The target is COMM domain-containing protein 1 from the dog, Canis lupus familiaris.

Target sequence: MAAELEGSKALGGLLSGLAQEAFHGHHGITEELLRSQLYPEVSLEEFRPFLAKMRGILKSIASADMDFNQLEAFLTAQTKKQGGITSDQAAVISKFWKNHKTKIRESLMNQSRWDSGLRGLSWRVDGKSQSRHSAQIHTPVAIMELEIGKSGQESEFLCLEFDEVKVSQLLKKLSEVEESISTLMQPA

Starting minibinder sequence: SSDEEIIEELQEEIEELAPSFGGDSPVVREVADNIGRQARDLSEKEQIVFYALAIALLRRAAAQ

The predicted pose of the binder on its target:
């Protein structure tokens, strides 16, 4: 492994770039951009597994929203692991997380809320009673309720009533989607 | 609008199902295009319901 990958000189910048790409929506930050600007003397073949390791470490810390004690235990384990990190790298990662934790947490909470906004779908069919002379006529209506939520906050509920014509329209459209799924999933 | 934002998030949820169908699969892209074509003549709230149901169909297919 190249000596630059064992050091910590460019690691702060690398973690910044990874966070911008992974948590803050800057998807234009590519592997080659990070290599060429931060580790220009390292081949892509050597850089790629190093980048994957640092991305994995950062994502593990962020997804667990690690506090100080959890962070120290986790990083210590990473320094003892074969193919892990150095103590100098652990110190840089620790400082980076302490300085960026709040913003990364806010970004993950906002992104998670929209990425999993649909939390539930329920429905029922009611009969609307109508009289015509002495006969009672049931007119079916579908009532659908979607639970759309944000992490750590109460869900919003969207409730819609569909008459028979609209239900038929939706079922026809969904049948075409289902046929499309079945056709494209068939073996060649 | 808020409905437009919800529609965009549901559309992204469809794209995020690609790993369930073998990663960067053309299946998910073709199905997403079909869902979009079917949704065009629906109101925004109806689109939200339609996308939610389409996601349920995709999740069912992925589980088989």

All structures and effects described here are computed predictions, not measurements.

## Variant 1: position 12

The binder's glutamate 12, which has no consistent contact with the target, changes to lysine. The change is predicted to be tolerated, and the starting design remains the baseline. Lys12 lies near the target's Arg113, but the like charges seem to cost little, perhaps because both side chains are flexible.

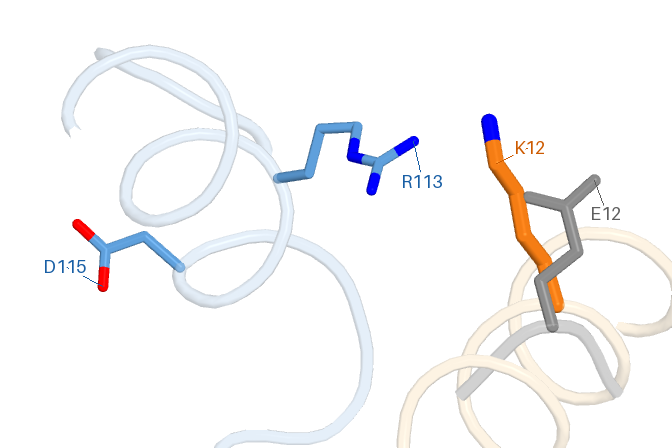
Glutamate 12 to lysine, with the old side chain in gray, the new one in orange, and the target's Arg113 and Asp115 in blue. Here and below, any dashes link polar atoms that lie close in one sampled model; some don't hold up in repeat predictions, and the text doesn't count them.

## Variant 2: positions 16, 34 and 45

This variant changes glutamate 16 to arginine, asparagine 34 to phenylalanine and lysine 45 to arginine. The old residues respectively lie near the target's Asp115, hydrogen-bond to its Glu176 backbone and touch its Leu160. The variant comes out behind in the prediction. Arg16 bonds to target Ser116, Phe34 meets target Glu176 and Val177, and Arg45 adds target Leu158. Packing lost elsewhere, on target Ile181 and Leu184, may outweigh these gains.

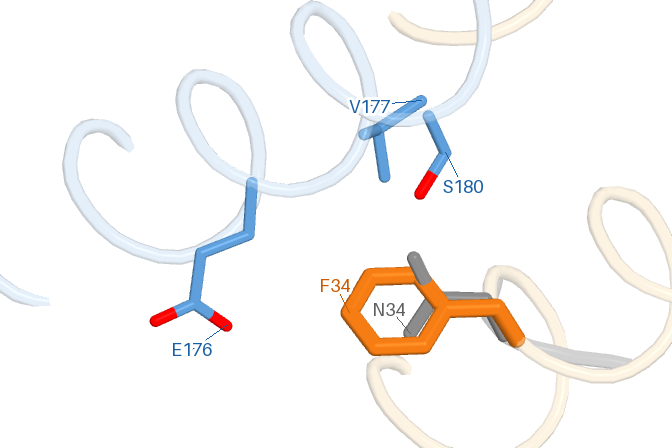
Asparagine 34 to phenylalanine beside target Glu176, Val177 and Ser180, with the old binder overlaid on the new pose.

## Variant 3: positions 42, 45 and 53

The changes are leucine 42 to tyrosine, lysine 45 to phenylalanine and leucine 53 to phenylalanine. Leu42 rests against target Leu170 and Lys173, Lys45 against target Leu160, and Leu53 against target Leu121 and Leu174. The combination is predicted to be severely damaging. The binder can no longer be placed reliably, so no contacts explain the loss, though crowding by the rings is possible.

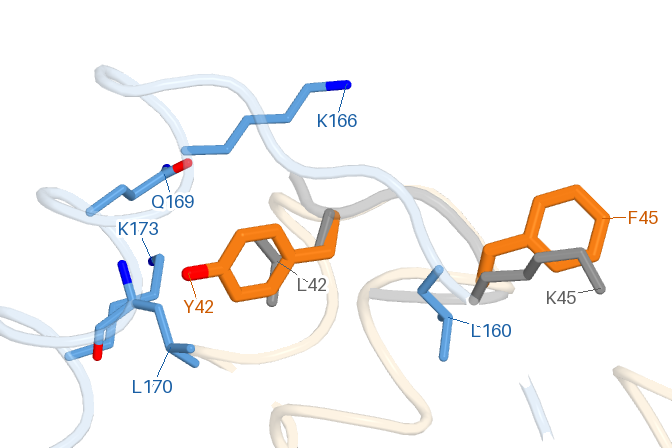
Leucine 42 to tyrosine and lysine 45 to phenylalanine near target Leu160, Leu170 and Lys173, with the old binder overlaid.

## Variant 4: positions 9, 27 and 52

Here glutamate 9 changes to leucine, valine 27 to tyrosine and alanine 52 to leucine. Glu9 touches target Trp114, Val27 target Leu184, and Ala52 target Leu118 and Leu146. The prediction comes out level, and the baseline stays. Leu9 makes a backbone hydrogen bond to target Arg113, Tyr27 keeps the same partner, and Leu52 meets target Gly117, Leu118 and Ile148. Contacts appear to be traded without net benefit.

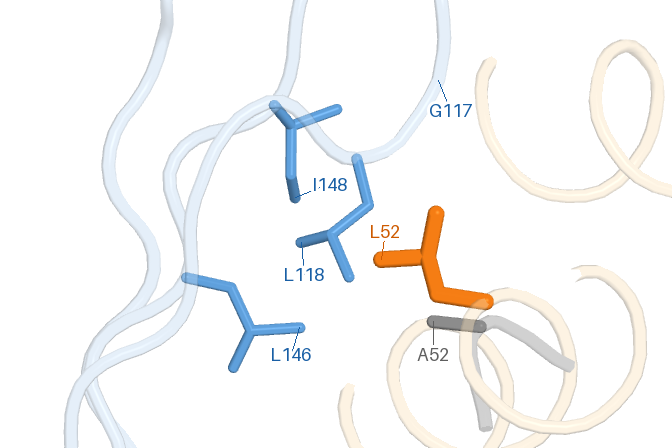
Alanine 52 to leucine among target Gly117, Leu118, Leu146 and Ile148.

## Variant 5: positions 45, 53 and 61

This variant changes lysine 45 to proline, leucine 53 to tryptophan and alanine 61 to isoleucine. Lys45 touches target Leu160, Leu53 meets target Leu121 and Leu174, and Ala61 only grazes target Ile181 and Met185. The set is predicted to be advantageous and becomes the baseline.

In a shifted pose, Pro45 meets target Phe162, Trp53 extends to target Trp123, Met144, Leu170 and Leu171, and Ile61 settles against the residues that alanine grazed. Fuller hydrophobic packing is a likely reason, though no single change can take the credit.

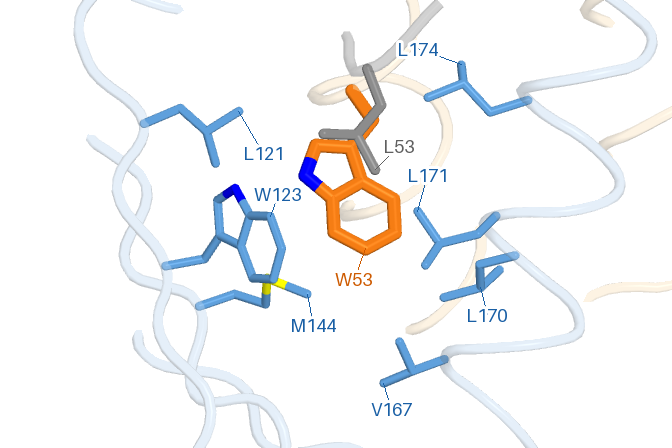
Leucine 53 to tryptophan among target Leu121, Trp123, Met144, Leu170, Leu171 and Leu174.

## Variant 6: positions 13, 38 and 53

The changes are glutamate 13 to glutamine, glutamine 38 to leucine and tryptophan 53 to leucine. Glu13 hydrogen-bonds to the target's Leu118 backbone, Gln38 bonds to its Lys173 and Glu176, and Trp53 fills its hydrophobic pocket around Met144. The prediction suggests this is probably harmful. Gln13 keeps its bond, but Leu38 loses the one to target Glu176 and Leu53 fills less of the pocket. Either loss could contribute.

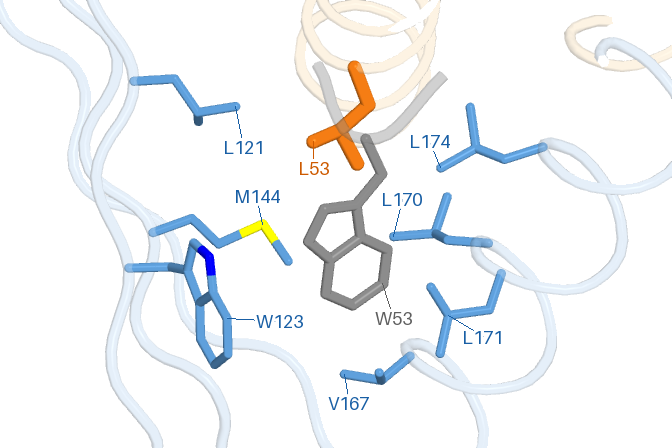
Tryptophan 53 to leucine beside target Leu121, Trp123, Met144 and Leu174.

## Variant 7: positions 1, 52 and 57

Serine 1 changes to asparagine, alanine 52 to leucine and leucine 57 to lysine. Ser1 hydrogen-bonds to target Lys150 and Glu156, Ala52 touches target Leu118 and Leu146, and Leu57 touches target Leu174 and Glu178. In the prediction, this variant falls behind. The pose shifts, with Asn1 and Leu52 making little contact. Lys57 forms a salt bridge with target Glu178 but leaves Leu174, so the charge pair may not repay the lost packing.

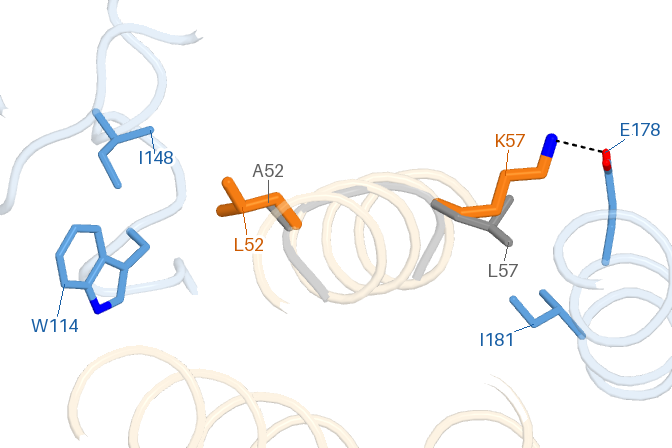
Leucine 57 to lysine and alanine 52 to leucine near target Trp114, Ile148, Glu178 and Ile181, with the old binder overlaid.

## Variant 8: positions 9, 30 and 61

This variant changes glutamate 9 to serine, glutamate 30 to alanine and isoleucine 61 to alanine. Glu9 lies against target Lys150, Glu30 against target Leu184, and Ile61 against target Ile181 and Met185. Together they are predicted to be very harmful. Ser9 only brushes target Gly117, Ala30 has no lasting partner, and Ala61 retains just target Met185. Shortening these side chains probably removes too much contact surface.

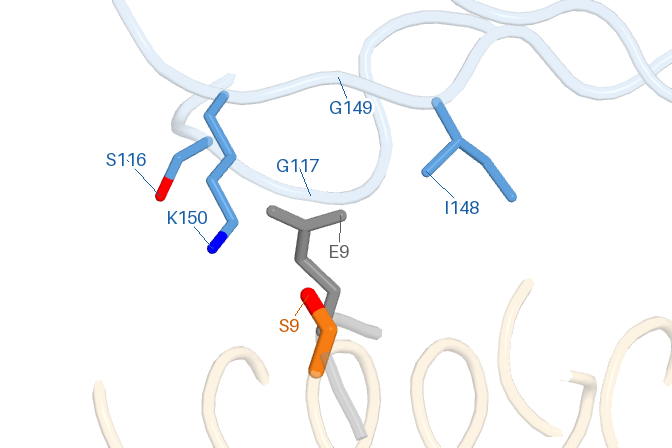
Glutamate 9 to serine near target Gly117, Ile148 and Lys150.

## Variant 9: position 46

Glutamate 46, which touches target Phe162 and forms a salt bridge with target Lys166, changes to tyrosine. The variant comes out far behind in the prediction. Tyr46 still touches both and bonds to the target's Glu161 backbone, but the salt bridge is gone and the pose shifts. Lost charge, added bulk or both may be responsible.

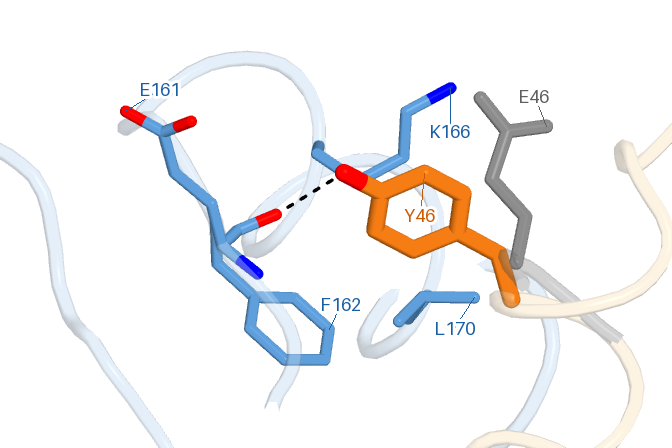
Glutamate 46 to tyrosine beside target Glu161, Phe162 and Lys166.

## Variant 10: positions 16, 45 and 57

Glutamate 16, proline 45 and leucine 57 each change to arginine. In this baseline Glu16 has no regular partner, Pro45 touches target Phe162, and Leu57 touches target Leu174 and Glu178. The set is predicted to be damaging. Arg16 reaches target Leu108 and Ser112, Arg45 meets target Leu160, and Arg57 keeps its packing while forming a salt bridge with target Glu178. As in variant 7, a charge at position 57 may be costly beside a hydrophobic surface.

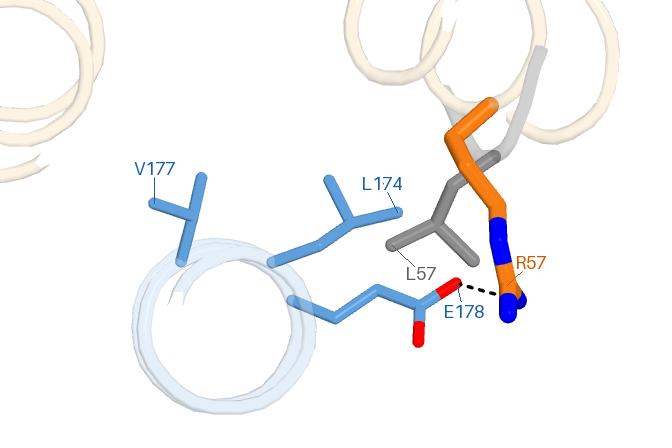
Leucine 57 to arginine beside target Leu174, Val177 and Glu178.

## Variant 11: positions 19, 27 and 53

The changes are proline 19 to alanine, valine 27 to lysine and tryptophan 53 to leucine. Pro19 has no stable contact, Val27 grazes target Leu184, and Trp53 occupies the pocket. The combination is predicted to be harmless, but is not carried forward. Ala19 and Lys27 only skim the target, while Leu53 touches its Met144 and Leu174. The pocket apparently does not require tryptophan.

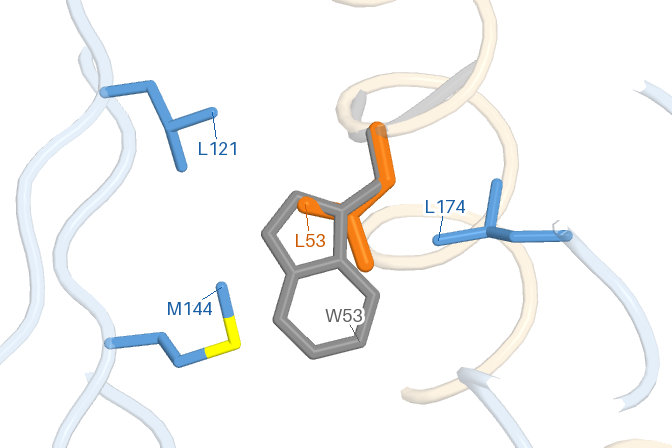
Tryptophan 53 to leucine near target Leu121, Met144 and Leu174, with the old binder overlaid.

## Variant 12: position 53

Tryptophan 53, whose pocket partners include target Leu170 and Leu171, changes to tyrosine. This is predicted to be highly damaging. Tyr53 loses those partners but keeps target Leu121, Trp123, Met144 and Leu174. Since the smaller leucine can be tolerated, size alone is an unlikely explanation. Burying a polar hydroxyl among hydrophobic side chains is a more plausible cost.

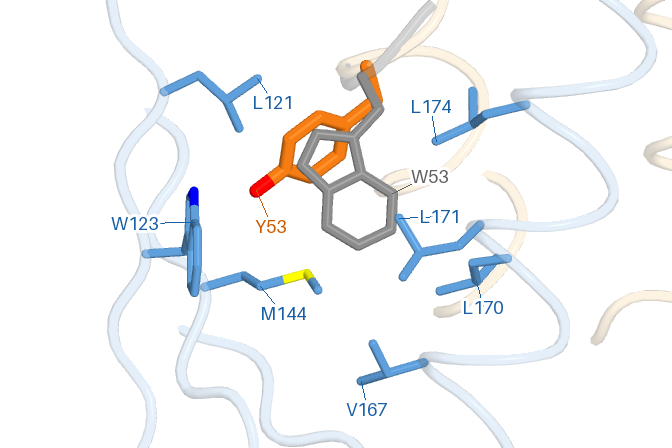
Tryptophan 53 to tyrosine among target Leu121, Trp123, Met144, Leu170, Leu171 and Leu174.

## Variant 13: position 45

Proline 45, which rests on target Phe162, changes to arginine. The variant comes out slightly ahead in the prediction and becomes the baseline. Arg45 lies against target Leu160, probably using the nonpolar stretch of its long side chain. This suggests that the loss in variant 10 involves the other changes made there.

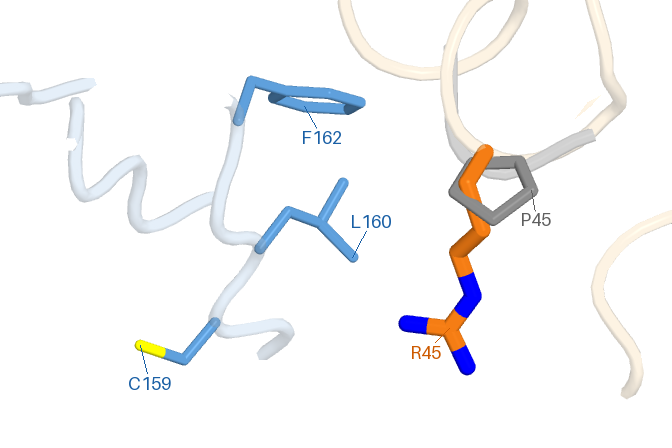
Proline 45 to arginine beside target Cys159, Leu160 and Phe162.

## Variant 14: positions 23 and 34

Glycine 23 changes to alanine and asparagine 34 to phenylalanine. Gly23 sits in a loop with no regular target partner, and Asn34 hydrogen-bonds to target Ser180. The pair is predicted to be tolerated, leaving the baseline as it is. Phe34 covers target Glu176, Val177 and Ser180, which may offset losing that bond and the salt bridge from binder Glu46.

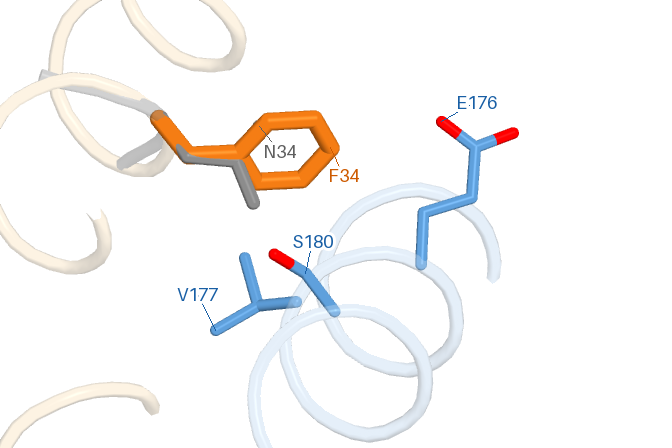
Asparagine 34 to phenylalanine beside target Glu176, Val177 and Ser180.

## Variant 15: position 48

Isoleucine 48, which touches Leu158 and Leu160 on a target strand, changes to leucine. The prediction is essentially unchanged, and Ile48 stays. Leu48 keeps only target Leu158, but its similar size and hydrophobicity seem sufficient.

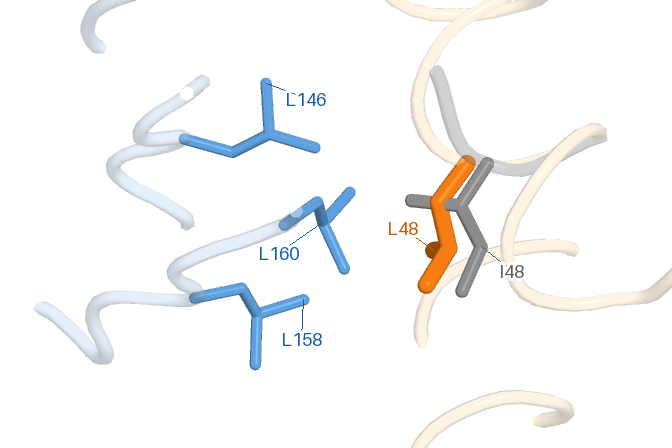
Isoleucine 48 to leucine near target Leu146, Leu158 and Leu160.

## Variant 16: positions 16, 23 and 53

This variant changes glutamate 16 to arginine, glycine 23 to alanine and tryptophan 53 to leucine. Of the old residues, only Trp53 consistently touches the target, in its pocket. The set is predicted to be slightly helpful and becomes the baseline. Arg16 hydrogen-bonds to target Ser116, Ala23 meets target Met185, and Leu53 retains target Leu174. Gains at the edges may compensate for a less filled pocket.

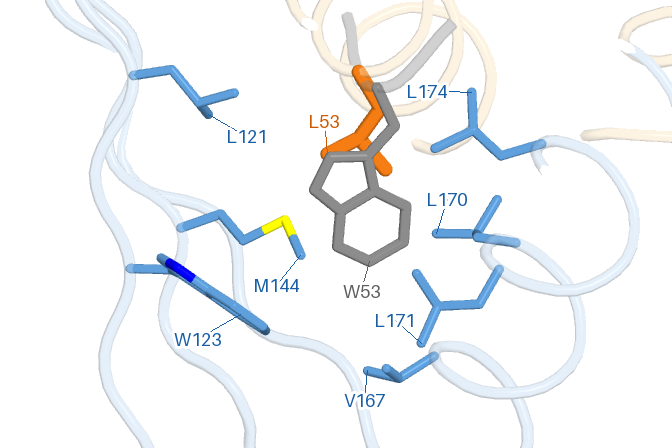
Tryptophan 53 to leucine among target Trp123, Met144, Leu170 and Leu174.

## Variant 17: position 52

Alanine 52, which sits against target Leu118 and Leu146, changes to tyrosine. The result comes out behind in the prediction. Tyr52 adds target Trp114 and Gly117 and hydrogen-bonds to the target's Leu118 backbone, while binder Glu13 loses its own bond there. The ring may gain its contacts by displacing useful ones.

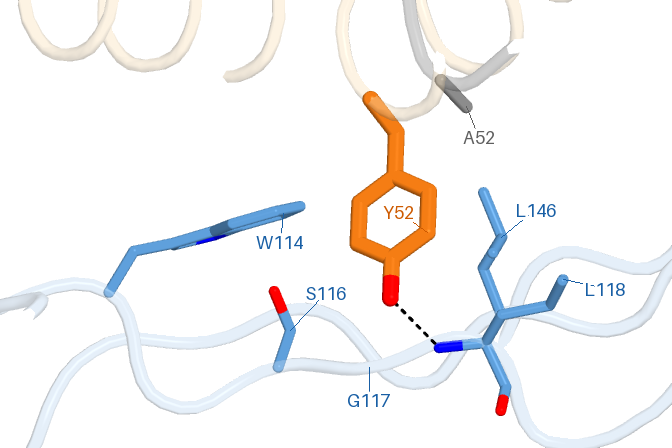
Alanine 52 to tyrosine among target Trp114, Gly117, Leu118 and Leu146.

## Variant 18: positions 13 and 49

Glutamate 13 changes to glutamine and valine 49 to alanine. Glu13 touches target Gly117 and bonds to the target's Leu118 backbone, while Val49 meets target Met144, Leu160 and Phe162. The pair is predicted to be advantageous and is carried forward. Gln13 preserves the same contacts without a charge, and Ala49 gives up only target Leu160. Easier burial of a neutral side chain or a closer fit against the strands could explain the gain, but the contacts do not settle it.

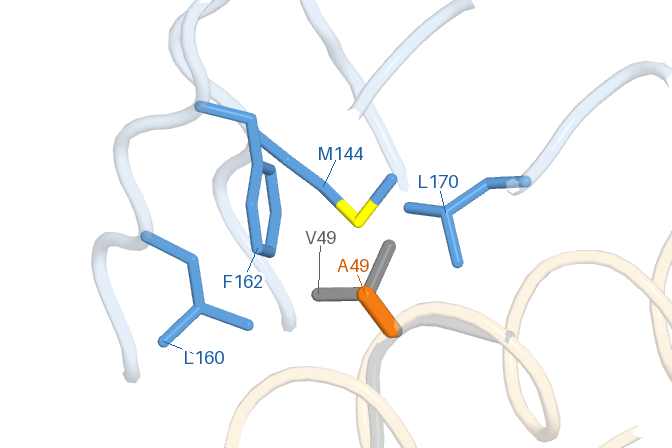
Valine 49 to alanine beside target Met144, Leu160 and Phe162.

## What the target wants

Variant 18 is the best design overall and comes out far ahead of the start in the prediction. It carries Gln13, Arg16, Ala23, Arg45, Ala49 and Ile61, with position 53 back at leucine.

Final sequence: SSDEEIIEELQEQIERLAPSFGADSPVVREVADNIGRQARDLSEREQIAFYALAIALLRRIAAQ

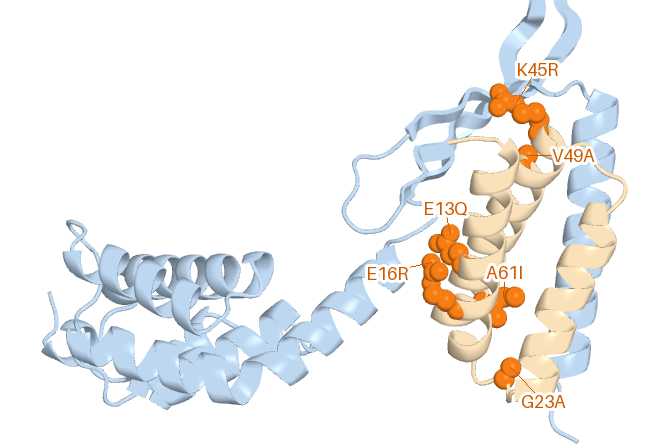
The final complex, with the target in pale blue, the binder in pale orange and the side chains that differ from the start as orange spheres.

The predictions favor a hydrophobic face on the binder's third helix. Ile48, Ala49 and Ala52 lie against the target's strands, while Phe50, Leu53, Leu57 and Ile61 follow its helix from Leu170 to Ile181. Small side chains suit positions 49 and 52, leucine or tryptophan suits 53, and larger aliphatic ones appear to suit 48, 57 and 61.

Around that face, the predictions favor polar partners. Gln13 and Arg16 bond to the target's backbone between Arg113 and Leu118, and Gln38 bonds to its Glu176. Asp41 and Glu46 pair with target Lys173 and Lys166, and Arg45 lies along target Leu160.

The clearest thing to avoid is tyrosine at 46, 52 or 53, each predicted to be harmful on its own. Grouped changes also argue, less firmly, against a positive charge at 57, aromatic rings at 42, 45 and 53 together, and shortening 9, 30 and 61 at once.